# Interface mutations in a minibinder designed against RuvA

The target is the Holliday junction branch migration complex subunit RuvA from Polynucleobacter necessarius subsp. necessarius.

Target sequence: MIGRIQGTLVSVHPPRLLVDCQGISYEVDVPMSTLYQLPQAGQKITLLTHFQVREDAQQLFGFATETEREAFRQLIKISGVGSRTALAVLSGMSVNELAQAIALQEAGRLTQVPGIGKRTAERLCLELKGKLAPDLGVAGGKPQAIETSSEVLQALLALGYSEKEALLALKQIPADTSISDGIRMGLKYLSKA

Starting binder sequence: EEERNRKMRRLMEMAYEWFRENVKNERLQRLMEKLYKFFRKEPAEEGARRFFMYLYYLLELAQ

Predicted starting complex, target first:
């Protein structure tokens, strides 16, 4: 029903925003990635929304991008994944990180999200295979969607390694590795040359 | 990078303070306090991402 709002950011009380749209202020719950990108209060914002109606509650969820909203909508279709669990997923990993975990069937990464056990994680991997960001392909994904790997890659390139060498080093680094650990491991691998 | 870490820590603090003021369940309050103290440690980005994962989970439990 409500798919997009545009108004003035009145207040930020994480995870909740108050957005005033011509005299009506909407409470909007957002993932951390959207919170981080907000302008200062008093400025205009546009959010893509998902309006969820239950018999005893009405909730508005907000996203900075269509890719994030589509991922949210796909997640909540899975048995055992509610709206807040889907926000937890999108707060802990980017859409591209989620798409990568699904493509590689890495259910273990998904179990790190509270509320997702082994059965639900395996169901996510199975049912979402090929569904996140249709036609985007994990290998051709957008740079923003692989931020941890992108930062490690850029660091290795800045140190003078070729793109080929840097990508080979990245293959040796587990997907759940922190940026600093990824750089250290990549350098260790490449220093053997 | 330093400014990015400060913003993430501030977002966590704001969320924690809101939770303390608005969620009345004492059991969830104690759990949230433990989670906040654990995840506010290094690194700031990893801690914030994981903290918000648990925040959403506890809000669902609080209804």
């Amino acid at each position: 029903m409500i798919g997009r709002i545009q108004g003035t950011l009145v207040s930020v009380h994480p995870p909740r925003l108050l957005v005033d749209c011509q005299g009506i202020s909407y409470e909007v719950d957002v993932p951390m990635s959207t919170l981080y990108q907000l302008p200062q209060a008093g400025q205009k914002i546009t959010l893509l929304t998902h309006f969820q109606v239950r018999e005893d509650a009405q909730q508005l969820f907000g996203f900075a991008t269509e890719t994030e909203r589509e991922a949210f909508r796909q997640l909540i279709k899975i048995s055992g994944v509610g709206s807040r669990t889907a926000l937890a997923v999108l707060s802990g990993m980017s859409v591209n990180e989620l798409a990568q975990a699904i493509a590689l069937q890495e259910a273990g990464r998904l179990t790190q999200v509270p509320g997702i056990g082994k059965r639900t994680a395996e169901r996510l991997c199975l049912e979402l295979k090929g569904k996140l960001a249709p036609d985007l392909g994990v290998a051709g994904g957008k740079p923003q969607a692989i931020e941890t790997s992108s930062e490690v890659l850029q660091a290795l390139l800045a140190l003078g390694y070729s793109e080929k060498e840097a990508l080979l080093a990245l293959k040796q680094i587990p997907a759940d590795t922190s940026i600093s650990d990824g750089i250290r491991m990549g350098l260790k691998y490449l220093s053997k040359a | 990078e330093e400014e990015r870490n400060r913003k993430m820590r501030r977002l966590m603090e704001m969320a924690y303070e809101w939770f303390r003021e608005n969620v009345k369940n004492e059991r969830l309050q104690r759990l949230m306090e433990k989670l906040y103290k654990f995840f506010r440690k290094e690194p700031a980005e990893e801690g914030a991402r994981r903290f918000f994962m648990y925040l959403y989970y506890l809000l669902e439990l609080a209804q």

All structures and binding outcomes described here are computational predictions, not measurements.

## Helix 3 and its neighbours in helix 1

The A15S/W18F/R49I variant is compared with the starting design, the initial running best: they are predicted to bind about the same. Binder I49 keeps contact with target G92 but loses the arginine's packing against target M32 and salt bridge to target E97. Binder S15 stays against target P14, while binder F18 extends its contact from target H13 through R16. These gains, with new hydrogen bonds from binder Y56 and E60 to the target backbone, may offset the loss.

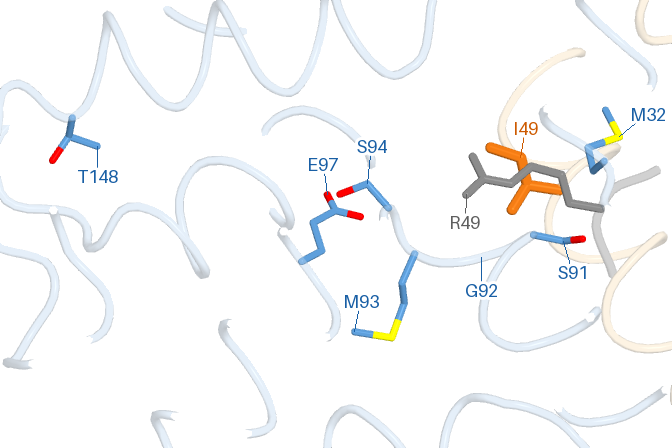
R49I is shown near target M32, G92 and E97, with the old side chain gray, the new one orange and target residues blue. Only one of the repeated predictions is pictured each time, with dashes for its possible hydrogen bonds; the text goes by what most predictions agree on, which may be fewer bonds.

Binding is next computed for E45F/Y56I, which neither helps nor hurts. Binder position 45 has no stable target contact in either form. Binder I56 retains target P15, R84 and L87 but gives up the tyrosine's other contacts, including a hydrogen bond to the target V30 backbone. The binder shifts position, apparently managing without the ring.

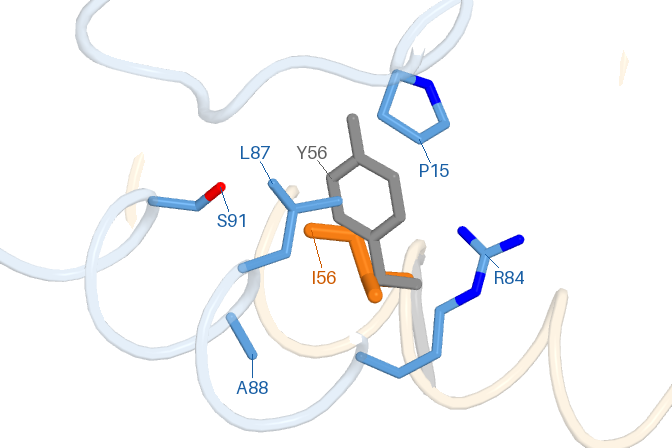
Y56I is shown among target P15, R84 and L87, with the old binder superposed on the new pose.

Modeled next is L11A/M14L/R49E, which appears to impair binding. The variant cannot be placed reliably, so its contacts are unknown. Alanine would shorten a side chain that rests on target L35 and Y36, and glutamate would put a like charge near target E97. Either could contribute.

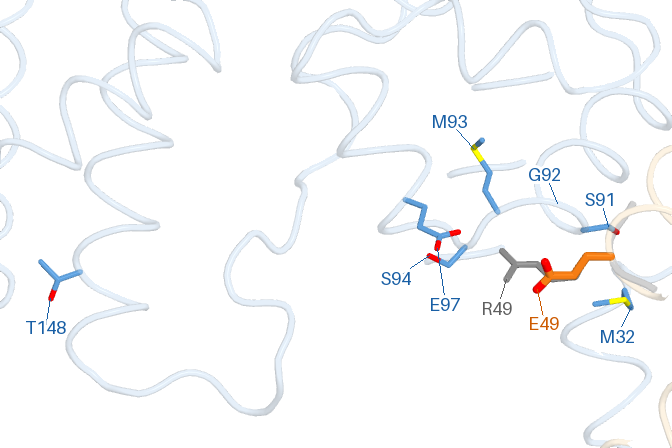
R49E is shown near target M32, G92 and E97.

Consider F52Y/E60R, which tends to leave predicted binding alone. Binder Y52 meets target P14, M32 and L35 as phenylalanine does, suggesting that this nonpolar patch accepts either ring. Binder R60 loses the hydrogen bond to target T85 but still lies against target R84, despite their like charges.

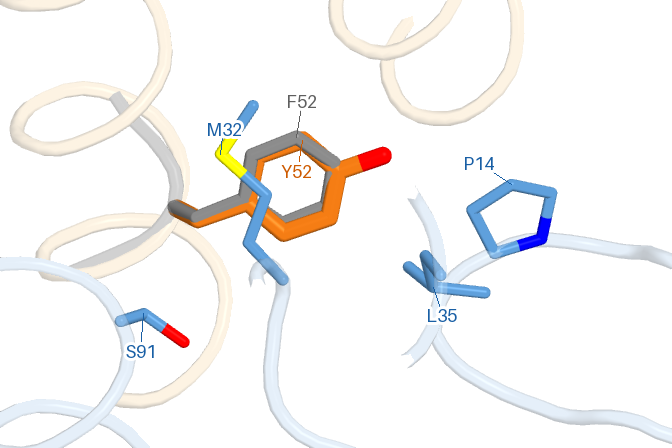
F52Y is shown with target P14, M32 and L35, with the old binder superposed on the new pose.

The Y57I/E60G variant is assessed against the running best, and its predicted binding is judged equivalent. Binder I57 keeps target P114 and exchanges target G115 for T85 and A88. Binder G60 loses the hydrogen bond to target T85 and only grazes target R84. The effects may cancel, or both may be small.

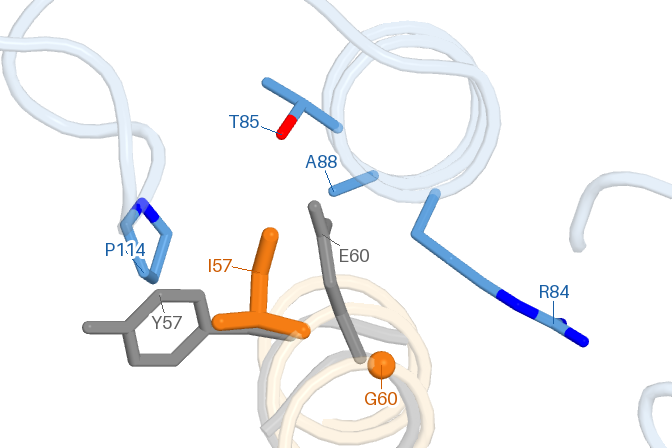
Y57I/E60G is shown with target R84, T85, A88 and P114, with the old binder superposed on the new pose.

Against the running best, the R4V/A15I variant is predicted to bind more weakly. No dependable arrangement of the complex emerges. In the starting design, binder R4 lies on target Y36 and binder A15 on target P14. Valine may fall short of the tyrosine, while the bulkier isoleucine may crowd the proline.

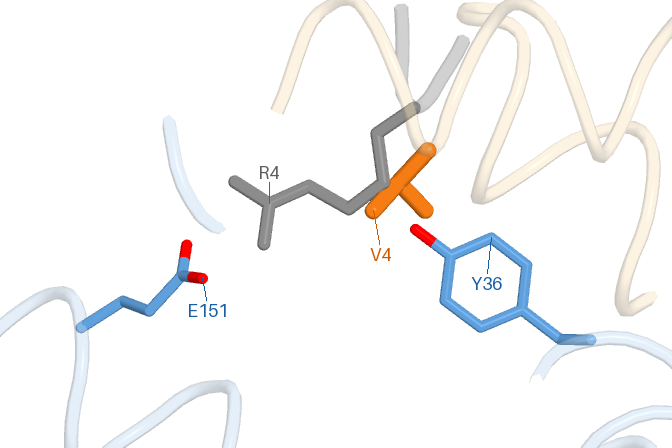
R4V is shown near target Y36 and E151, with the variant superposed on the earlier pose.

Evaluation of A15S/R49L/M53Y indicates that it hurts predicted binding, and the binder's placement becomes uncertain. The original binder M53 fits among target A88, G92, V113 and P114, where a rigid ring may suit less well than a flexible chain. Since A15S and a nonpolar residue at binder position 49 are tolerated in the first variant, M53Y is the likeliest cause, though it is not isolated.

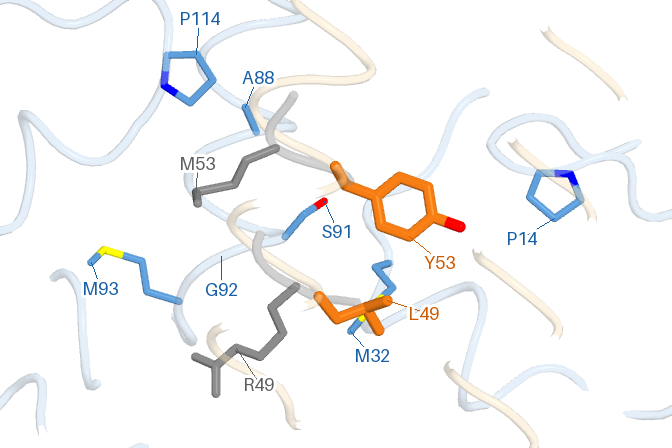
R49L/M53Y is shown near target M32, A88, G92 and P114, with the variant superposed on the earlier pose.

When M53V/L59Q is modeled, it appears to impair binding. The new contacts cannot be trusted, but valine probably lacks methionine's reach between target A88 and P114, and glutamine puts a polar group where leucine covers target P15.

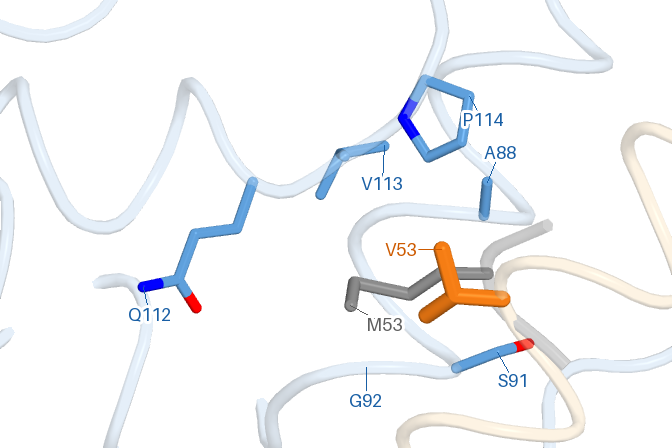
M53V is shown among target A88, G92, V113 and P114.

Consider R49A/Y57V, which tends to worsen predicted binding and leaves the binding mode unresolved. Alanine cannot form the salt bridge to target E97, and valine offers less surface than tyrosine to target P114 and G115. Isoleucine is tolerated at each position in earlier variants, so these smaller residues may remove too much packing.

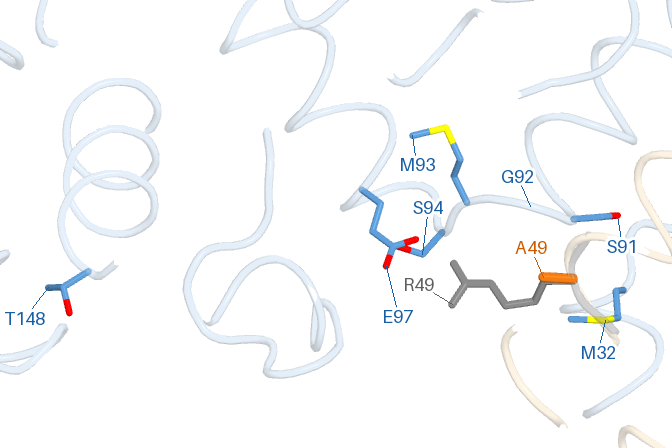
R49A is shown near target M32, G92 and E97.

## The surface around target P15 and R84

Assessed against the running best, L55W/Y56S is judged worse in predicted binding. No reliable placement is found. Serine would give up much of the tyrosine's packing along the target helix from R84 to S91, while tryptophan may be too large for the leucine's place on target P15.

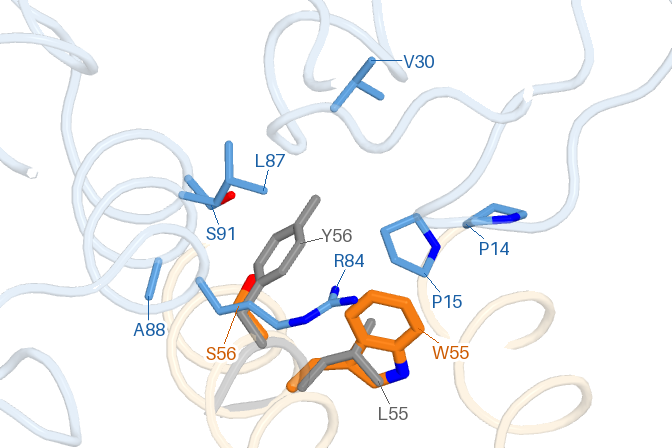
L55W/Y56S is shown near target P15, R84 and L87, with the variant superposed on the earlier pose.

The R49A/L55V variant and the running best are predicted to bind about the same. Binder A49 loses the salt bridge and only brushes target M32, S91 and G92, while binder V55 scarcely reaches target P15. The contacts do not explain this tolerance, but it suggests that R49A alone does not account for the R49A/Y57V result.

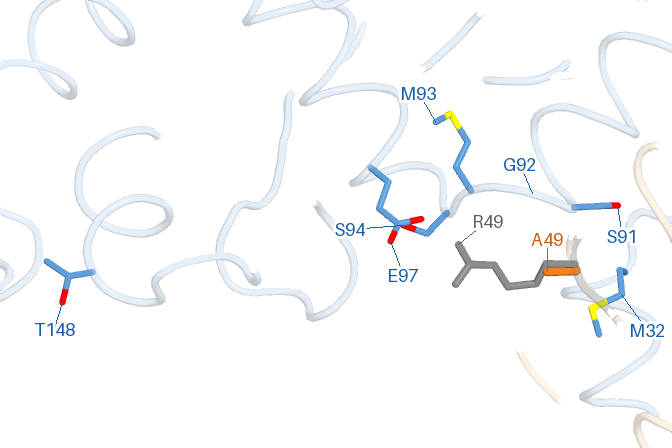
R49A is shown with target M32, S91, G92 and E97.

Binding is computed for A15G/Y56N, which helps. Binder N56 gives up several tyrosine contacts but stays against target R84, L87 and A88, and gains a hydrogen bond to target R84. Binder G15 keeps only a light contact with target P14. A compact polar amide may suit this site beside an arginine, although the glycine could also contribute. Both mutations are carried into the new running best.

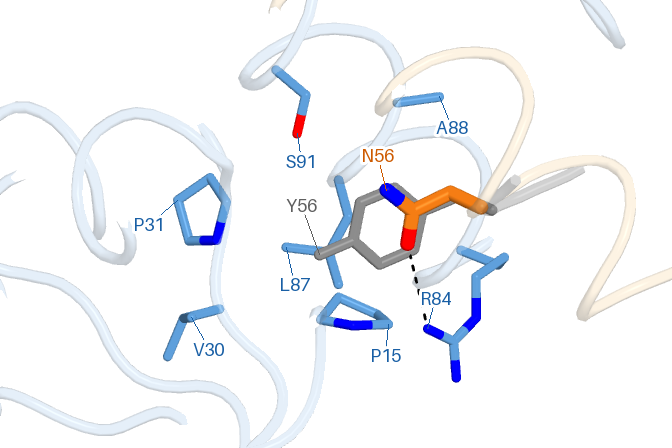
Y56N is shown among target P15, R84, L87 and A88.

Modeled on this background is L55F/N56F, which appears to impair binding. Binder F55 adds target P14, binder F56 gains target P15 and S91, and binder L11 reaches target M32. However, binder position 56 loses its hydrogen bond and packing with target R84, which may matter more than the added nonpolar contact.

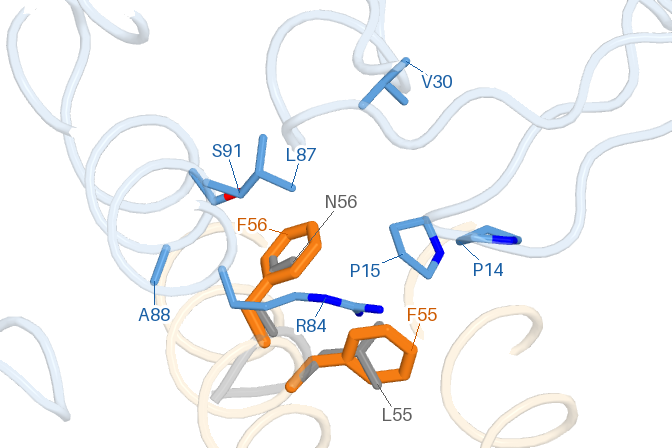
L55F/N56F is shown with target P14, P15, R84 and S91.

## The C-terminal part of helix 3

Consider E1S/E60G, which tends to improve predicted binding. Binder position 1 has no lasting target contact before or after, and binder G60 loses most of the glutamate's contact with target R84. The contacts do not explain the gain, and E60G is neutral in its earlier pairing with Y57I. Both mutations join the running best.

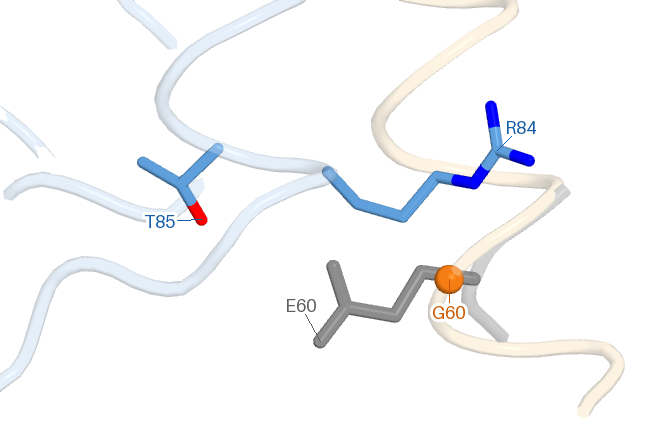
E60G is shown beside target R84 and T85.

The Y16L/Y57I/L59Y variant is assessed against the running best, and its predicted binding is judged better. Binder I57 again trades target G115 for T85 and A88 while keeping target P114. Binder Y59 retains the leucine's contact with target R84 but leaves target P15, which binder W18 now reaches. Binder position 16 has no steady contact in either form. Packing along the target helix may improve, but no single mutation can be credited. All three are carried forward.

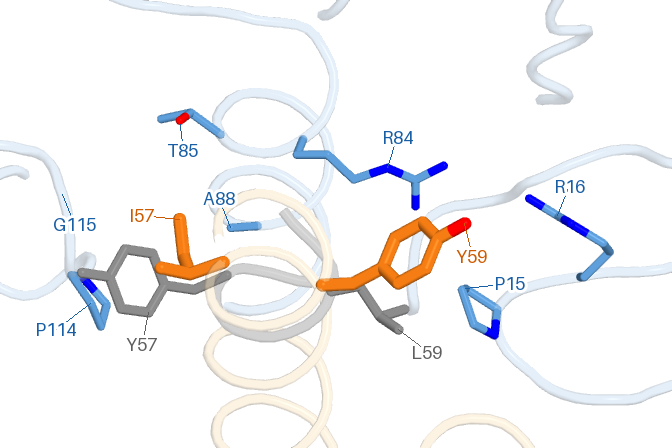
Y57I/L59Y is shown with target P15, R84, T85, A88 and P114.

Against this running best, the A48V/N56L/Y59F variant is predicted to bind far more weakly. Its position on the target is uncertain. Leucine is close to asparagine in size, but its side chain cannot hydrogen bond to target R84. Valine may also crowd target M32, which binder A48 touches, and phenylalanine removes a hydroxyl from the ring lying on target R84.

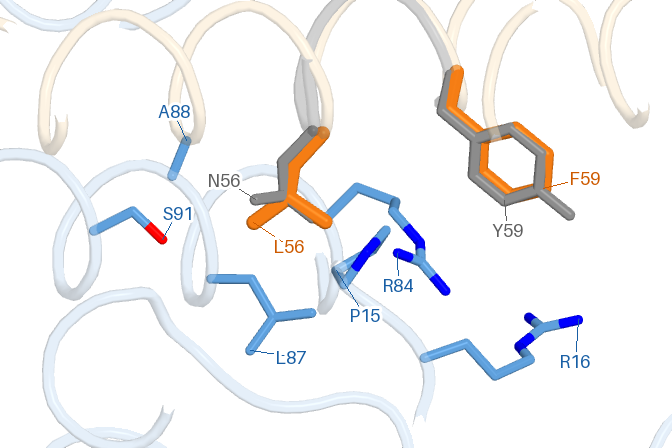
N56L/Y59F is shown near target R84, L87 and A88, with the variant superposed on the earlier pose.

## Helix 1 beside target Y36

Binding is evaluated for N5D/M8F, which is predicted neither to help nor to hurt. Binder F8 keeps target Y36 and adds target M32, while binder K7 loses its hydrogen bond to the target L38 backbone, possibly an even exchange. Binder position 5 makes no stable target contact in either form.

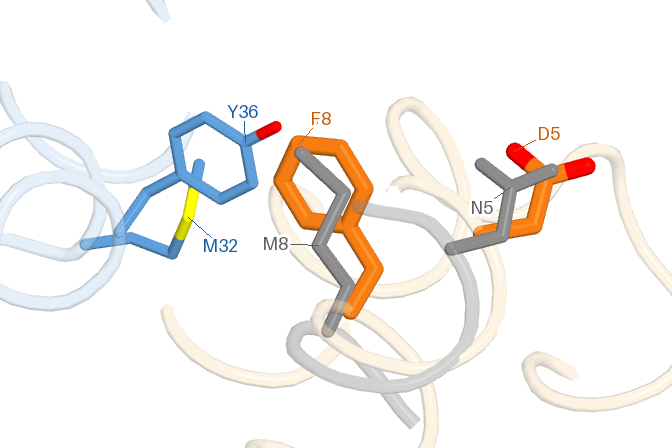
N5D/M8F is shown with target M32 and Y36.

Modeled in this case is M8F/R9N, which appears to leave binding unaffected. Binder F8 again gains target M32 as binder K7 loses the same hydrogen bond, and neither residue at binder position 9 steadily engages the target. The repetition suggests that the exchange comes from M8F. The running best is retained.

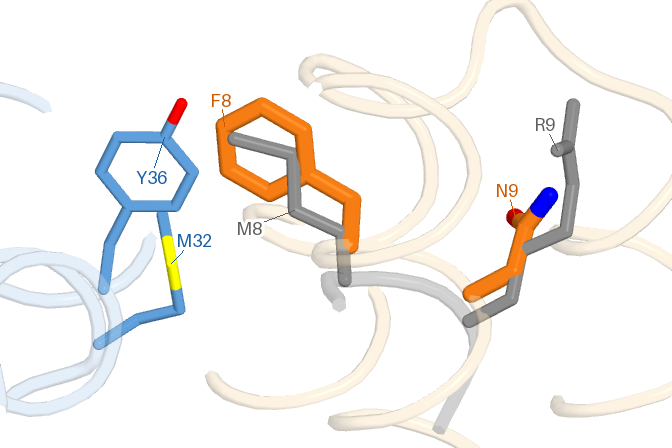
M8F/R9N is shown with target M32 and Y36.

## The whole interface

The overall best design carries E1S/A15G/Y16L/Y56N/Y57I/L59Y/E60G. It is predicted to bind far better than the starting design, with a confidently modeled interface.

Final binder sequence: SEERNRKMRRLMEMGLEWFRENVKNERLQRLMEKLYKFFRKEPAEEGARRFFMYLNILYGLAQ

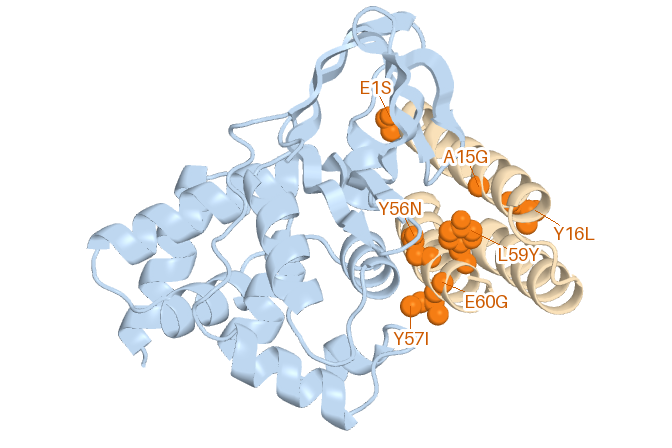
The final complex is shown with the target pale blue, the binder pale orange and the side chains that differ from the start as orange spheres.

The predictions favor a largely nonpolar face formed by two helices. In helix 1, binder M8 and L11 cover target Y36 and L35, while binder M14 and W18 cover target V12 through R16. In helix 3, they favor an aromatic ring at binder position 52 against target P14, M32 and L35, and a flexible methionine at binder position 53 among target A88, G92, V113 and P114. The preferred combination also has asparagine at binder position 56, hydrogen bonded to target R84, with isoleucine at 57, tyrosine at 59 and glycine at 15 and 60. The salt bridge from binder R49 to target E97 persists but appears dispensable in some combinations.

Because every variant combines mutations, what to avoid is also an inference. The predictions disfavor designs with bulk at binder position 15, aromatic rings at 55, tyrosine or valine at 53, or alanine at 11 together with an acid at 49. They also disfavor designs that replace binder N56 with a nonpolar side chain unable to hydrogen bond to target R84.